# Shaping an antibody Fv against a ribonuclease P protein

The target was the ribonuclease P protein component from Verrucomicrobium, part of the enzyme that trims precursor transfer RNAs. The site was a face of β-strands, flanked by helix and loops, where nonpolar side chains lay close to several arginines. Every structure and binding effect described here came from computation, and none was measured.

Target sequence: MRFPAARRLRSASEFGRVRTEGTTYPGRYVVLGVLRAGEEAPWRSGLITSRKVGGAVQRNLVRRRLREILRATPLAPGVWLVVIARWKAAGATFDELRTDFQKVAKRAGVLVRENPPAQIQAQAQTRVVREEE

Starting antibody Fv: VH: QVQLVESGGGVVQPGRSLRLSCAASGFTVEEYQMHWVRQAPGKGLEWVAVMGSFSDSTDYVDSVKGRFTISRDNSKNTLYLQMNRLRAEDTAVYYCARAIPSWTRDWFNDNAGSMDVWGQGTTVTVSS VL: DIQMTQSPSSLSASVGDRVTITCRASQGIGTGLGWYQQKPGKAPKRLIYAASILSSGVPSRFSGSGSGTEFTLTISSVQPEDFVTYYCLQYRERRSTFGGGTKVEIK

The two are predicted to dock like this:
């Protein structure tokens, strides 16, 4: 399943806002830039891979893995997230990369919390839901 | 509550060694860029050393290179500054500080961060 | 290393005055500049990061502007607790550099 185009940060302006106004959360393999864009805004994400990660093959592998991790990870409403691969990311296993991403994302508070049964639907998890744990 | 507490300061003679500790609570020290900053009596602030998140890199002001070593013990959530061959000019209050790296140049720069949390400092006096 | 020239080294103001402090970098640092307040006998406190972004809990009378080599901290209406020392910090590079400081004194 492809990452939806509507959920991507696209413009230099959008990435620039996260860079200058957001908060960074470093991990071992990734860095997360987080901007709270307002509760009514849909969540959006972008991915950046530096040339320091390696050649085109290595960068494409890391990018593909991170897109898969992002696709499986619904974000809280109002979050704009930029995921930056650190140079070490090319040497990580998929599980190491996923675990690192999940730890950093939890620390950053960008994950959607698990819903109670019945009343709360998973309509892309971008709607207001009851927050019960 | 996020907090940094320095300890290990004291009065020592020139040429001696001292180890400063910075105990962190409310956050994991490995996850952040950590700094030492000092302030000589009646003087301004001087940056001393940095350790990047996940021990990514270290750097030092030139006047302490080869004499001071920044390190971290993750099991104790504590940052250290080992100070060897102390000189009178090292007399100062030493602060530890937490920083969050920022992308002020580009997305991939090995940046310093601005220092958002500071300890209250520990005093080192080097005198004969 | 990048040198930071902070001016003035001291100034006098009355409560309610607008206060402006400047820092000049020896080379371009983009927006990699922070402003810090230090009360006597206390650790510095960050006021502003990324040249213009106000830290959480800092009063809105504080503002920062500038990019590249020229930066300004402004206190729109100085309060009694603001008569302390201020520092800029460049953090474009990991070898960070503080300005010389500005002491704001009551007239």
């Amino acid at each position: 399943m492809r990452f939806p185009a509507a959920r991507r940060l696209r413009s230099a302006s959008e990435f620039g806002r996260v860079r200058t106004e957001g908060t960074t959360y470093p991990g071992r393999y990734v860095v997360l830039g987080v901007l709270r864009a307002g509760e009514e805004a849909p969540w959006r994400s972008g991915l950046i891979t530096s040339r320091k990660v390696g050649g085109a093959v290595q960068r494409n592998l890391v990018r593909r893995r991170l897109r898969e991790i992002l696709r499986a990870t619904p974000l809280a409403p109002g979050v704009w997230l930029v995921v930056i691969a650190r140079w070490k990311a090319a040497g990580a296993t998929f599980d190491e990369l996923r675990t690192d991403f999940q730890k950093v994302a939890k620390r950053a508070g960008v994950l959607v919390r698990e819903n109670p049964p019945a009343q709360i639907q998973a309509q892309a998890q971008t709607r207001v839901v009851r927050e019960e744990e | 509550q996020v907090q940094l507490v320095e300890s290990g300061g004291g009065v020592v003679q020139p040429g001696r060694s001292l180890r400063l500790s910075c105990a962190a609570s409310g956050f994991t020290v490995e996850e952040y860029q950590m700094h030492w900053v000092r302030q000589a009596p009646g003087k301004g602030l001087e940056w001393v050393a940095v350790m990047g998140s996940f021990s990514d890199s270290t750097d030092y002001v030139d006047s302490v290179k080869g004499r001071f070593t920044i390190s971290r013990d993750n099991s104790k959530n504590t940052l250290y500054l080992q100070m060897n061959r102390l000189r009178a000019e090292d007399t100062a209050v030493y602060y530890c500080a937490r920083a969050i790296p920022s992308w002020t140049r580009d997305w991939f720069n090995d940046n310093a961060g601005s220092m958002d949390v500071w300890g209250q400092g520990t005093t080192v006096t080097v005198s004969s | 290393d990048i040198q930071m020239t902070q001016s003035p080294s001291s100034l006098s103001a009355s409560v309610g005055d607008r206060v402006t402090i400047t820092c000049r970098a020896s080379q371009g640092i983009g927006t990699g500049l922070g402003w810090y307040q230090q009360k006597p006998g206390k650790a510095p406190k960050r006021l502003i990061y990324a040249a213009s972004i106000l830290s959480s809990g800092v009063p809105s009378r504080f503002s920062g502007s500038g990019s590249g080599t020229e930066f300004t901290l402004t206190i729109s209406s100085v309060q009694p607790e603001d008569f302390v020392t201020y520092y800029c910090l460049q953090y474009r590079e990991r070898r960070s550099t503080f300005g010389g400081g500005t002491k704001v004194e009551i007239k």

Binder residues carry H: for the heavy chain or L: for the light chain, and unprefixed residues belong to the target. Numbering runs sequentially along each chain and follows no antibody scheme.

In the starting model, the third heavy-chain binding loop, CDR-H3, laid H:W103, H:W107 and H:F108 across the strand face, which included I48, V82 and I84. CDR-H1 and CDR-H2 met the region around P26, R28 and R86. Each trial was built on the best design so far, called the working design, and compared with it.

## Trial 1: H:F54Y and H:D56S

With H:F54Y and H:D56S, predicted binding went down. In CDR-H2, H:F54 had rested against G27 and R28, while H:D56 had formed a salt bridge with R86. Tyrosine added a hydroxyl to the ring, and serine removed the negative charge. The variant could not be placed reliably on the target, so its contacts were unknown. Losing the salt bridge was a plausible cost, but the pair did not isolate it. Neither mutation was kept.

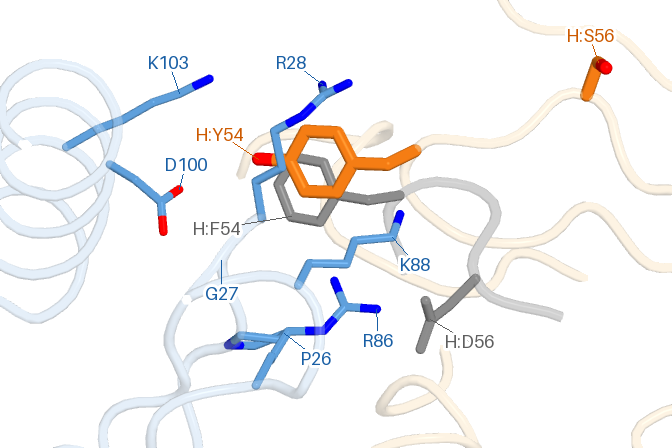
H:F54Y and H:D56S near target P26, G27, R28 and R86, with old side chains in gray, new ones in orange and target residues in blue. These views use one predicted model apiece and draw its polar contacts as dashes; the discussion ignores those that don't recur across predictions.

## Trial 2: H:S53Y and H:D56W

The form carrying H:S53Y and H:D56W was predicted to grip the target less tightly. H:S53 had touched P26 and hydrogen-bonded to R86, the arginine that also paired with H:D56. Two large aromatic groups now replaced two small polar ones, and no dependable pose emerged. Crowding or the loss of polar partners for R86 could have been responsible. The starting sequence remained the working design.

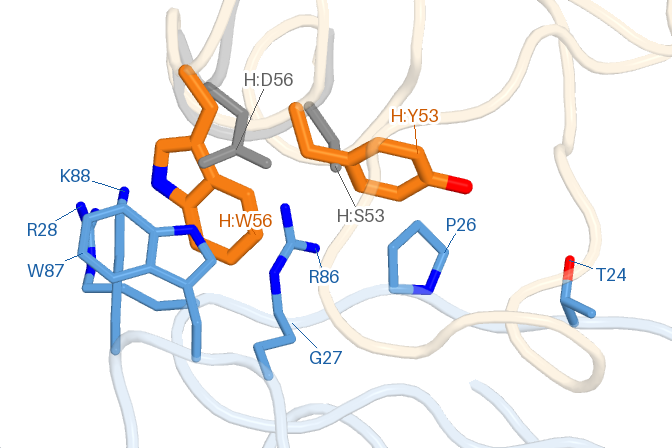
H:S53Y and H:D56W, laid onto the earlier pose, near target P26, R28 and R86.

## Trial 3: H:D110E

H:D110E was predicted to be affinity-reducing. This CDR-H3 aspartate had made no consistent contact with the target, and glutamate preserved its charge while adding one methylene group. Even so, the variant's binding position was uncertain. The contacts did not explain the result, and the mutation was dropped.

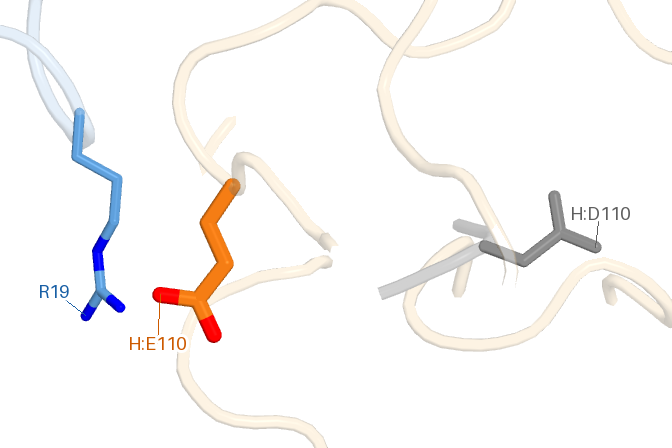
H:D110E, laid onto the earlier pose, with target R19.

## Trial 4: H:D56Y and H:F108I

Introducing H:D56Y and H:F108I decreased the binder's predicted affinity. H:F108 in CDR-H3 had covered I48, T49, S50 and I84. Isoleucine is also hydrophobic, but its branched side chain offers less surface than a flat ring, and tyrosine at H:56 could not maintain the salt bridge to R86. Modeling gave no trustworthy complex, and the pair was discarded. Every replacement of H:D56 had come with another mutation, so the aspartate's own importance stayed unresolved.

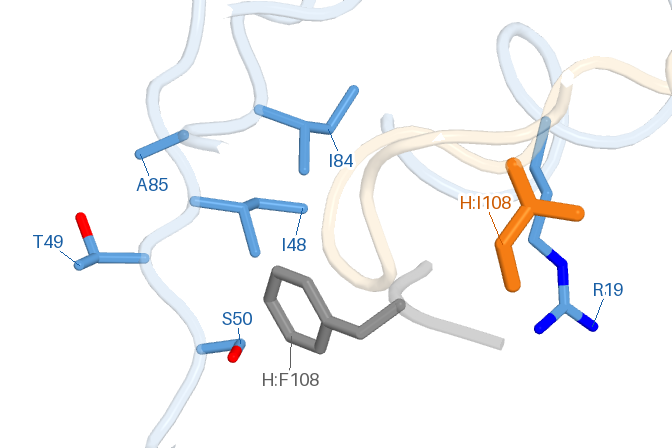
H:F108I, laid onto the earlier pose, near target I48, T49, S50 and I84.

## Trial 5: H:E30A

The predicted effect of H:E30A on binding was unfavorable. H:E30 in CDR-H1 had formed a salt bridge with R28, which alanine's methyl group could not reproduce. The variant lacked a convincing pose. Because this mutation came alone, it offered more direct evidence that an acidic partner for R28 helped hold the binder in place. The glutamate was retained.

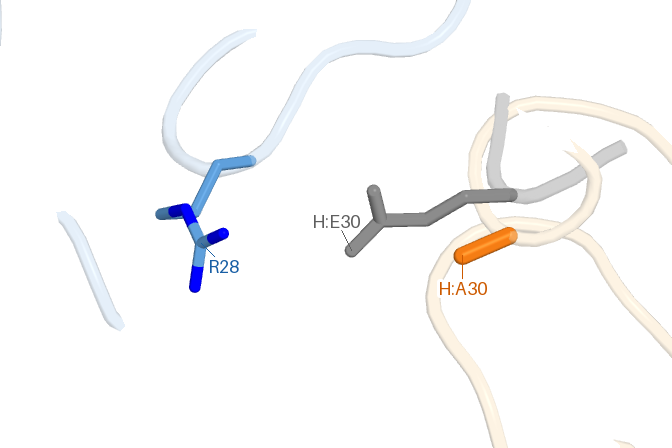
H:E30A beside target R28.

## Trial 6: H:S53N and L:I53L

Modeling suggested that H:S53N with L:I53L loosened binding relative to the working design. Asparagine can form hydrogen bonds, but it needs more room than the serine that had fitted between P26 and R86. In CDR-L2, L:I53 had only grazed T20 and E21, and leucine merely moved its branch point. With no reliable placement, neither mutation could be singled out, although this trial and trial 2 were both consistent with limited space at H:53. Both mutations were set aside.

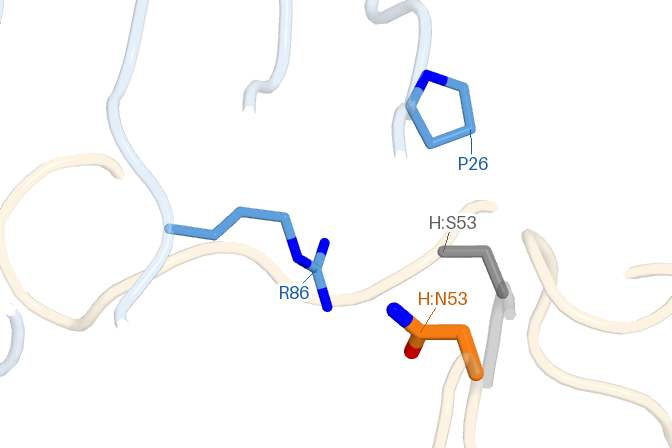
H:S53N near target P26 and R86.

## Trial 7: H:F54W and H:W103L

For H:F54W with H:W103L, computed binding fell. H:W103 had packed against R19, T24, V31, G33 and I84, with a backbone hydrogen bond to R19. Leucine offered much less surface for that broad patch, while tryptophan at H:54 put a larger ring beside G27 and R28. Either could have contributed, and the modeling did not settle on a pose. The working design was unchanged.

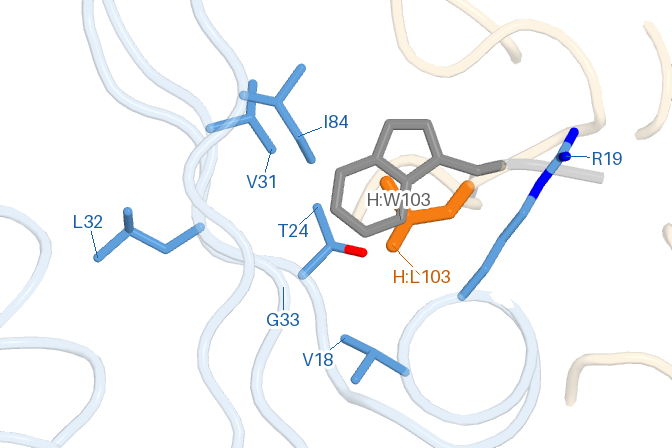
H:W103L near target R19, T24, V31, G33 and I84.

## Trial 8: H:E31Y and H:R105F

The form carrying H:E31Y and H:R105F was predicted to grip the target far more tightly. In CDR-H1, H:E31 had both packed against R107 and formed a salt bridge with it, and tyrosine kept only the packing. In CDR-H3, H:R105 had merely brushed R19, whereas phenylalanine settled against the helical residues A12 and F15. Removing a positive charge near an arginine and covering a nonpolar patch both made chemical sense.

The pose also shifted. H:W103 left its packing on T24 and V31 and gained V18, I48 and V82, suggesting a better hydrophobic fit, while H:P101 lost its backbone hydrogen bond to T24. Neither mutation was tested alone, so the credit belonged to the pair. Both entered the working design.

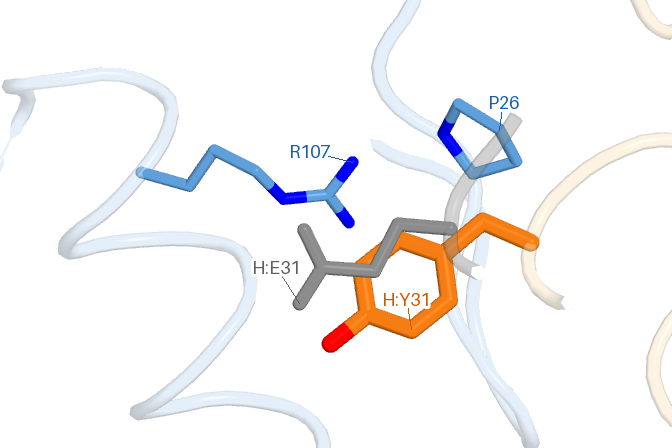
H:E31Y near target P26 and R107.

## Trial 9: H:D110E

On the new background, H:D110E was predicted to reduce affinity. In the shifted pose, H:D110 had packed against R86 and W87, formed a salt bridge with R86 and hydrogen-bonded to the W87 backbone. The glutamate variant adopted a different pose and kept only a glancing contact with R86. The extra length may have spoiled the local geometry, although the drop in trial 3, where the aspartate had no regular partner, hinted at an effect on the loop itself. Aspartate stayed.

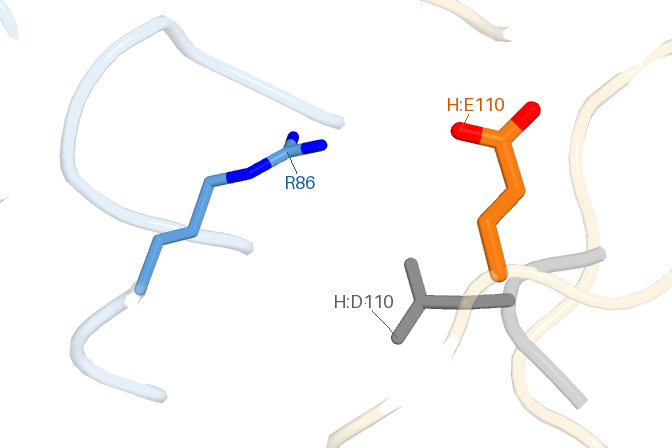
H:D110E near target R86, with the old binder laid onto the new pose.

## Trial 10: H:W103F

Introducing H:W103F sharply decreased predicted affinity. Tryptophan had packed against V18, R19, I48, V82 and I84 and hydrogen-bonded to T24. Phenylalanine, smaller and without an indole NH, lost that bond and lay against R19, T24, V31 and I84. As the pose shifted, H:F105 left A12 and F15, H:F108 left V31, and H:W107 moved onto F15, R19 and I48. The tryptophan at H:103 therefore appeared to help position the whole loop, and it was retained.

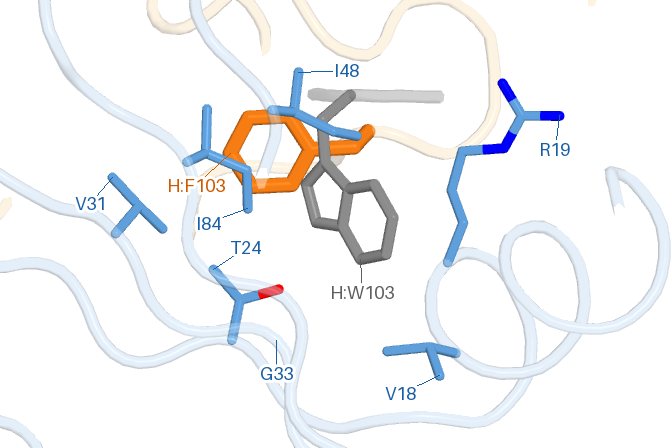
H:W103F near target V18, R19, T24, V31, I48 and I84.

## Trial 11: L:I53R

The computed effect of L:I53R on binding was strongly unfavorable. L:I53 had been packing against R19 and T20 in the working design. Arginine placed a long, positively charged side chain at a position next to R19, so repulsion or crowding was a reasonable explanation. No well-defined complex was available to check it. Isoleucine was kept.

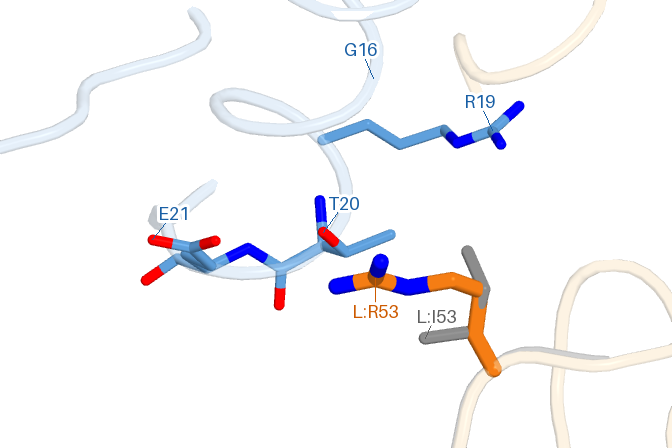
L:I53R, laid onto the earlier pose, near target R19, T20 and E21.

## Trial 12: H:W107S

The modeled complex suggested that H:W107S tightened binding relative to the working design. H:W107 had packed extensively in the starting model, but after trial 8 it had no persistent target contact. Serine made only a light touch on I48, too little to explain the gain. One possibility was that the large ring competed with H:W103 and H:F105 for the same surface, as its move onto F15 and I48 in trial 10 suggested. The mutation joined the working design.

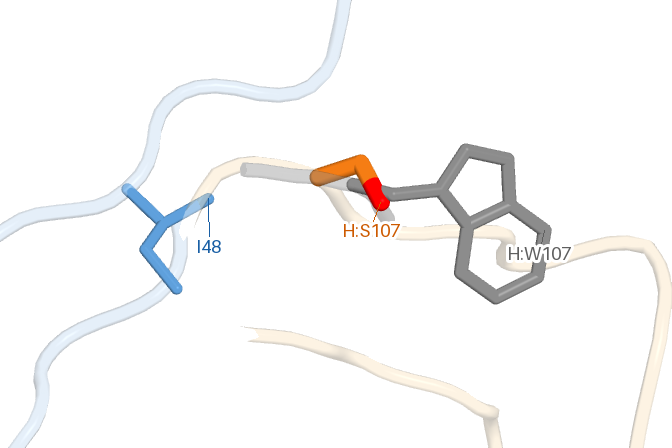
H:W107S near target I48.

## Trial 13: H:W103F and L:S96N

With H:W103F and L:S96N, predicted binding declined. This time phenylalanine preserved the tryptophan's packing on V18, R19, I48, V82 and I84, but the hydrogen bond to T24 disappeared. R86 also lost its hydrogen bond from H:S53 and its packing with H:F108. In CDR-L3, neither residue at L:96 engaged the target consistently. Trial 10 made H:W103F the likelier cause, though a light-chain contribution could not be excluded. Neither mutation was carried forward.

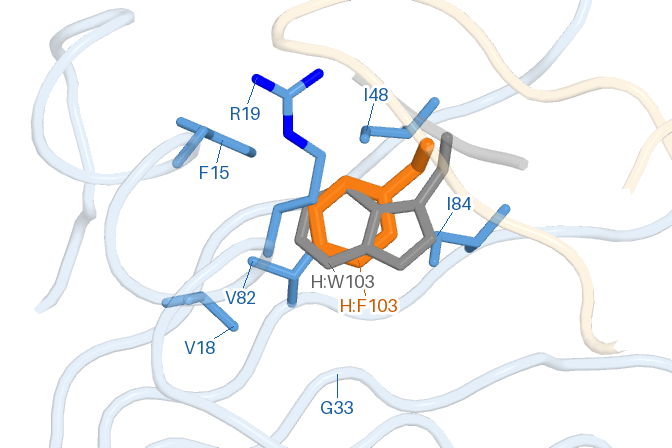
H:W103F near target V18, R19, I48, V82 and I84.

## Trial 14: H:W103F and L:G30S

The form carrying H:W103F and L:G30S was predicted to hold the target less tightly. Phenylalanine again kept the same packing partners and lost the bond to T24, this time adding a backbone hydrogen bond to R19. H:D110 gained packing and a backbone hydrogen bond with W87, but H:F54 and H:F108 stopped packing on R86. L:30 in CDR-L1 had no lasting contact before or after. Taken together, the H:W103F trials suggested that tryptophan's size and hydrogen bonding mattered even when a smaller ring reached the same residues. The pair was not kept.

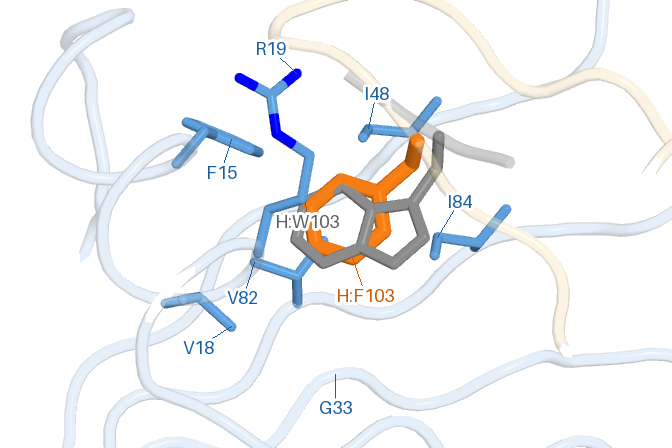
H:W103F against target V18, R19, I48, V82 and I84.

## Trial 15: H:I100G and H:D110P

H:I100G with H:D110P was predicted to reduce affinity greatly. Glycine removed the side chain that had packed on T24. Proline abolished the salt bridge to R86 and only skimmed R86 and W87. Elsewhere, H:Y31 traded G27 and R28 for R107, and H:F54 picked up G27. Glycine loosens a backbone and proline constrains it, so altered CDR-H3 shape may have added to the lost contacts. The two effects could not be separated, and both mutations were rejected.

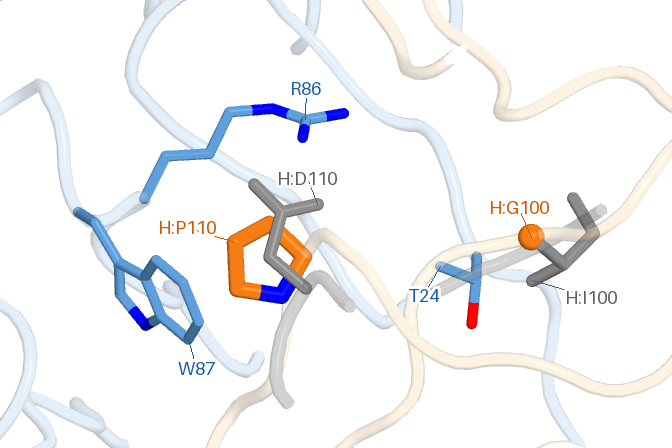
H:I100G and H:D110P near target T24, R86 and W87.

## The resulting design

The best design overall came from trial 12 and carried H:E31Y, H:R105F and H:W107S. Its predicted binding was far better than that of the start, and its interface was modeled with moderate confidence.

Final antibody Fv: VH: QVQLVESGGGVVQPGRSLRLSCAASGFTVEYYQMHWVRQAPGKGLEWVAVMGSFSDSTDYVDSVKGRFTISRDNSKNTLYLQMNRLRAEDTAVYYCARAIPSWTFDSFNDNAGSMDVWGQGTTVTVSS VL: DIQMTQSPSSLSASVGDRVTITCRASQGIGTGLGWYQQKPGKAPKRLIYAASILSSGVPSRFSGSGSGTEFTLTISSVQPEDFVTYYCLQYRERRSTFGGGTKVEIK

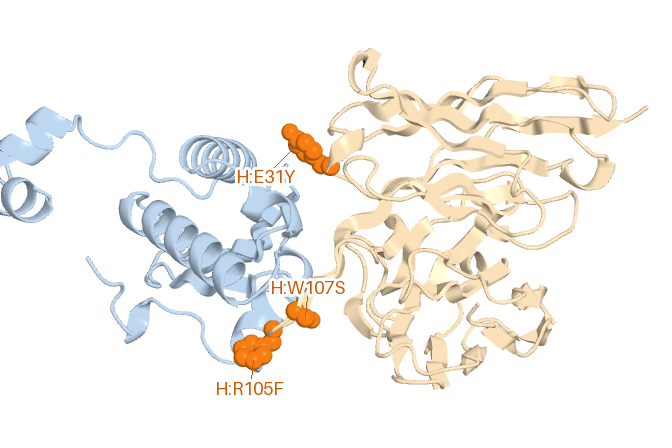
The whole final complex, with the target in pale blue, the binder in pale orange and side chains that differ from the start as orange spheres.

## What the target asked of a binder

The predictions favored an aromatic CDR-H3 over the nonpolar face. The best-supported choice was tryptophan at H:103, covering V18, R19, I48, V82 and I84 while hydrogen-bonding to T24. Around it, H:F105 covered S11, A12 and F15, H:F108 covered V31, S50, I84 and R86, and H:I100 rested on T24. With those rings in place, a small serine was preferred to tryptophan at H:107.

At the basic rim, the models favored glutamate at H:30 for R28 and aspartate at H:110 for R86. H:S53 also hydrogen-bonded to R86, H:Y31 lay across P26, G27 and R28, and H:F54 packed on R28, R86 and K88, although these positions were only ever changed in pairs. The light chain contributed a nonpolar L:I53 against T20.

The predictions argued against shrinking H:W103, removing the acid at H:30, lengthening the acid at H:110, or placing a positive charge at L:53 beside R19. Less directly, they also discouraged larger side chains at H:53 and the combination of glycine at H:100 with proline at H:110.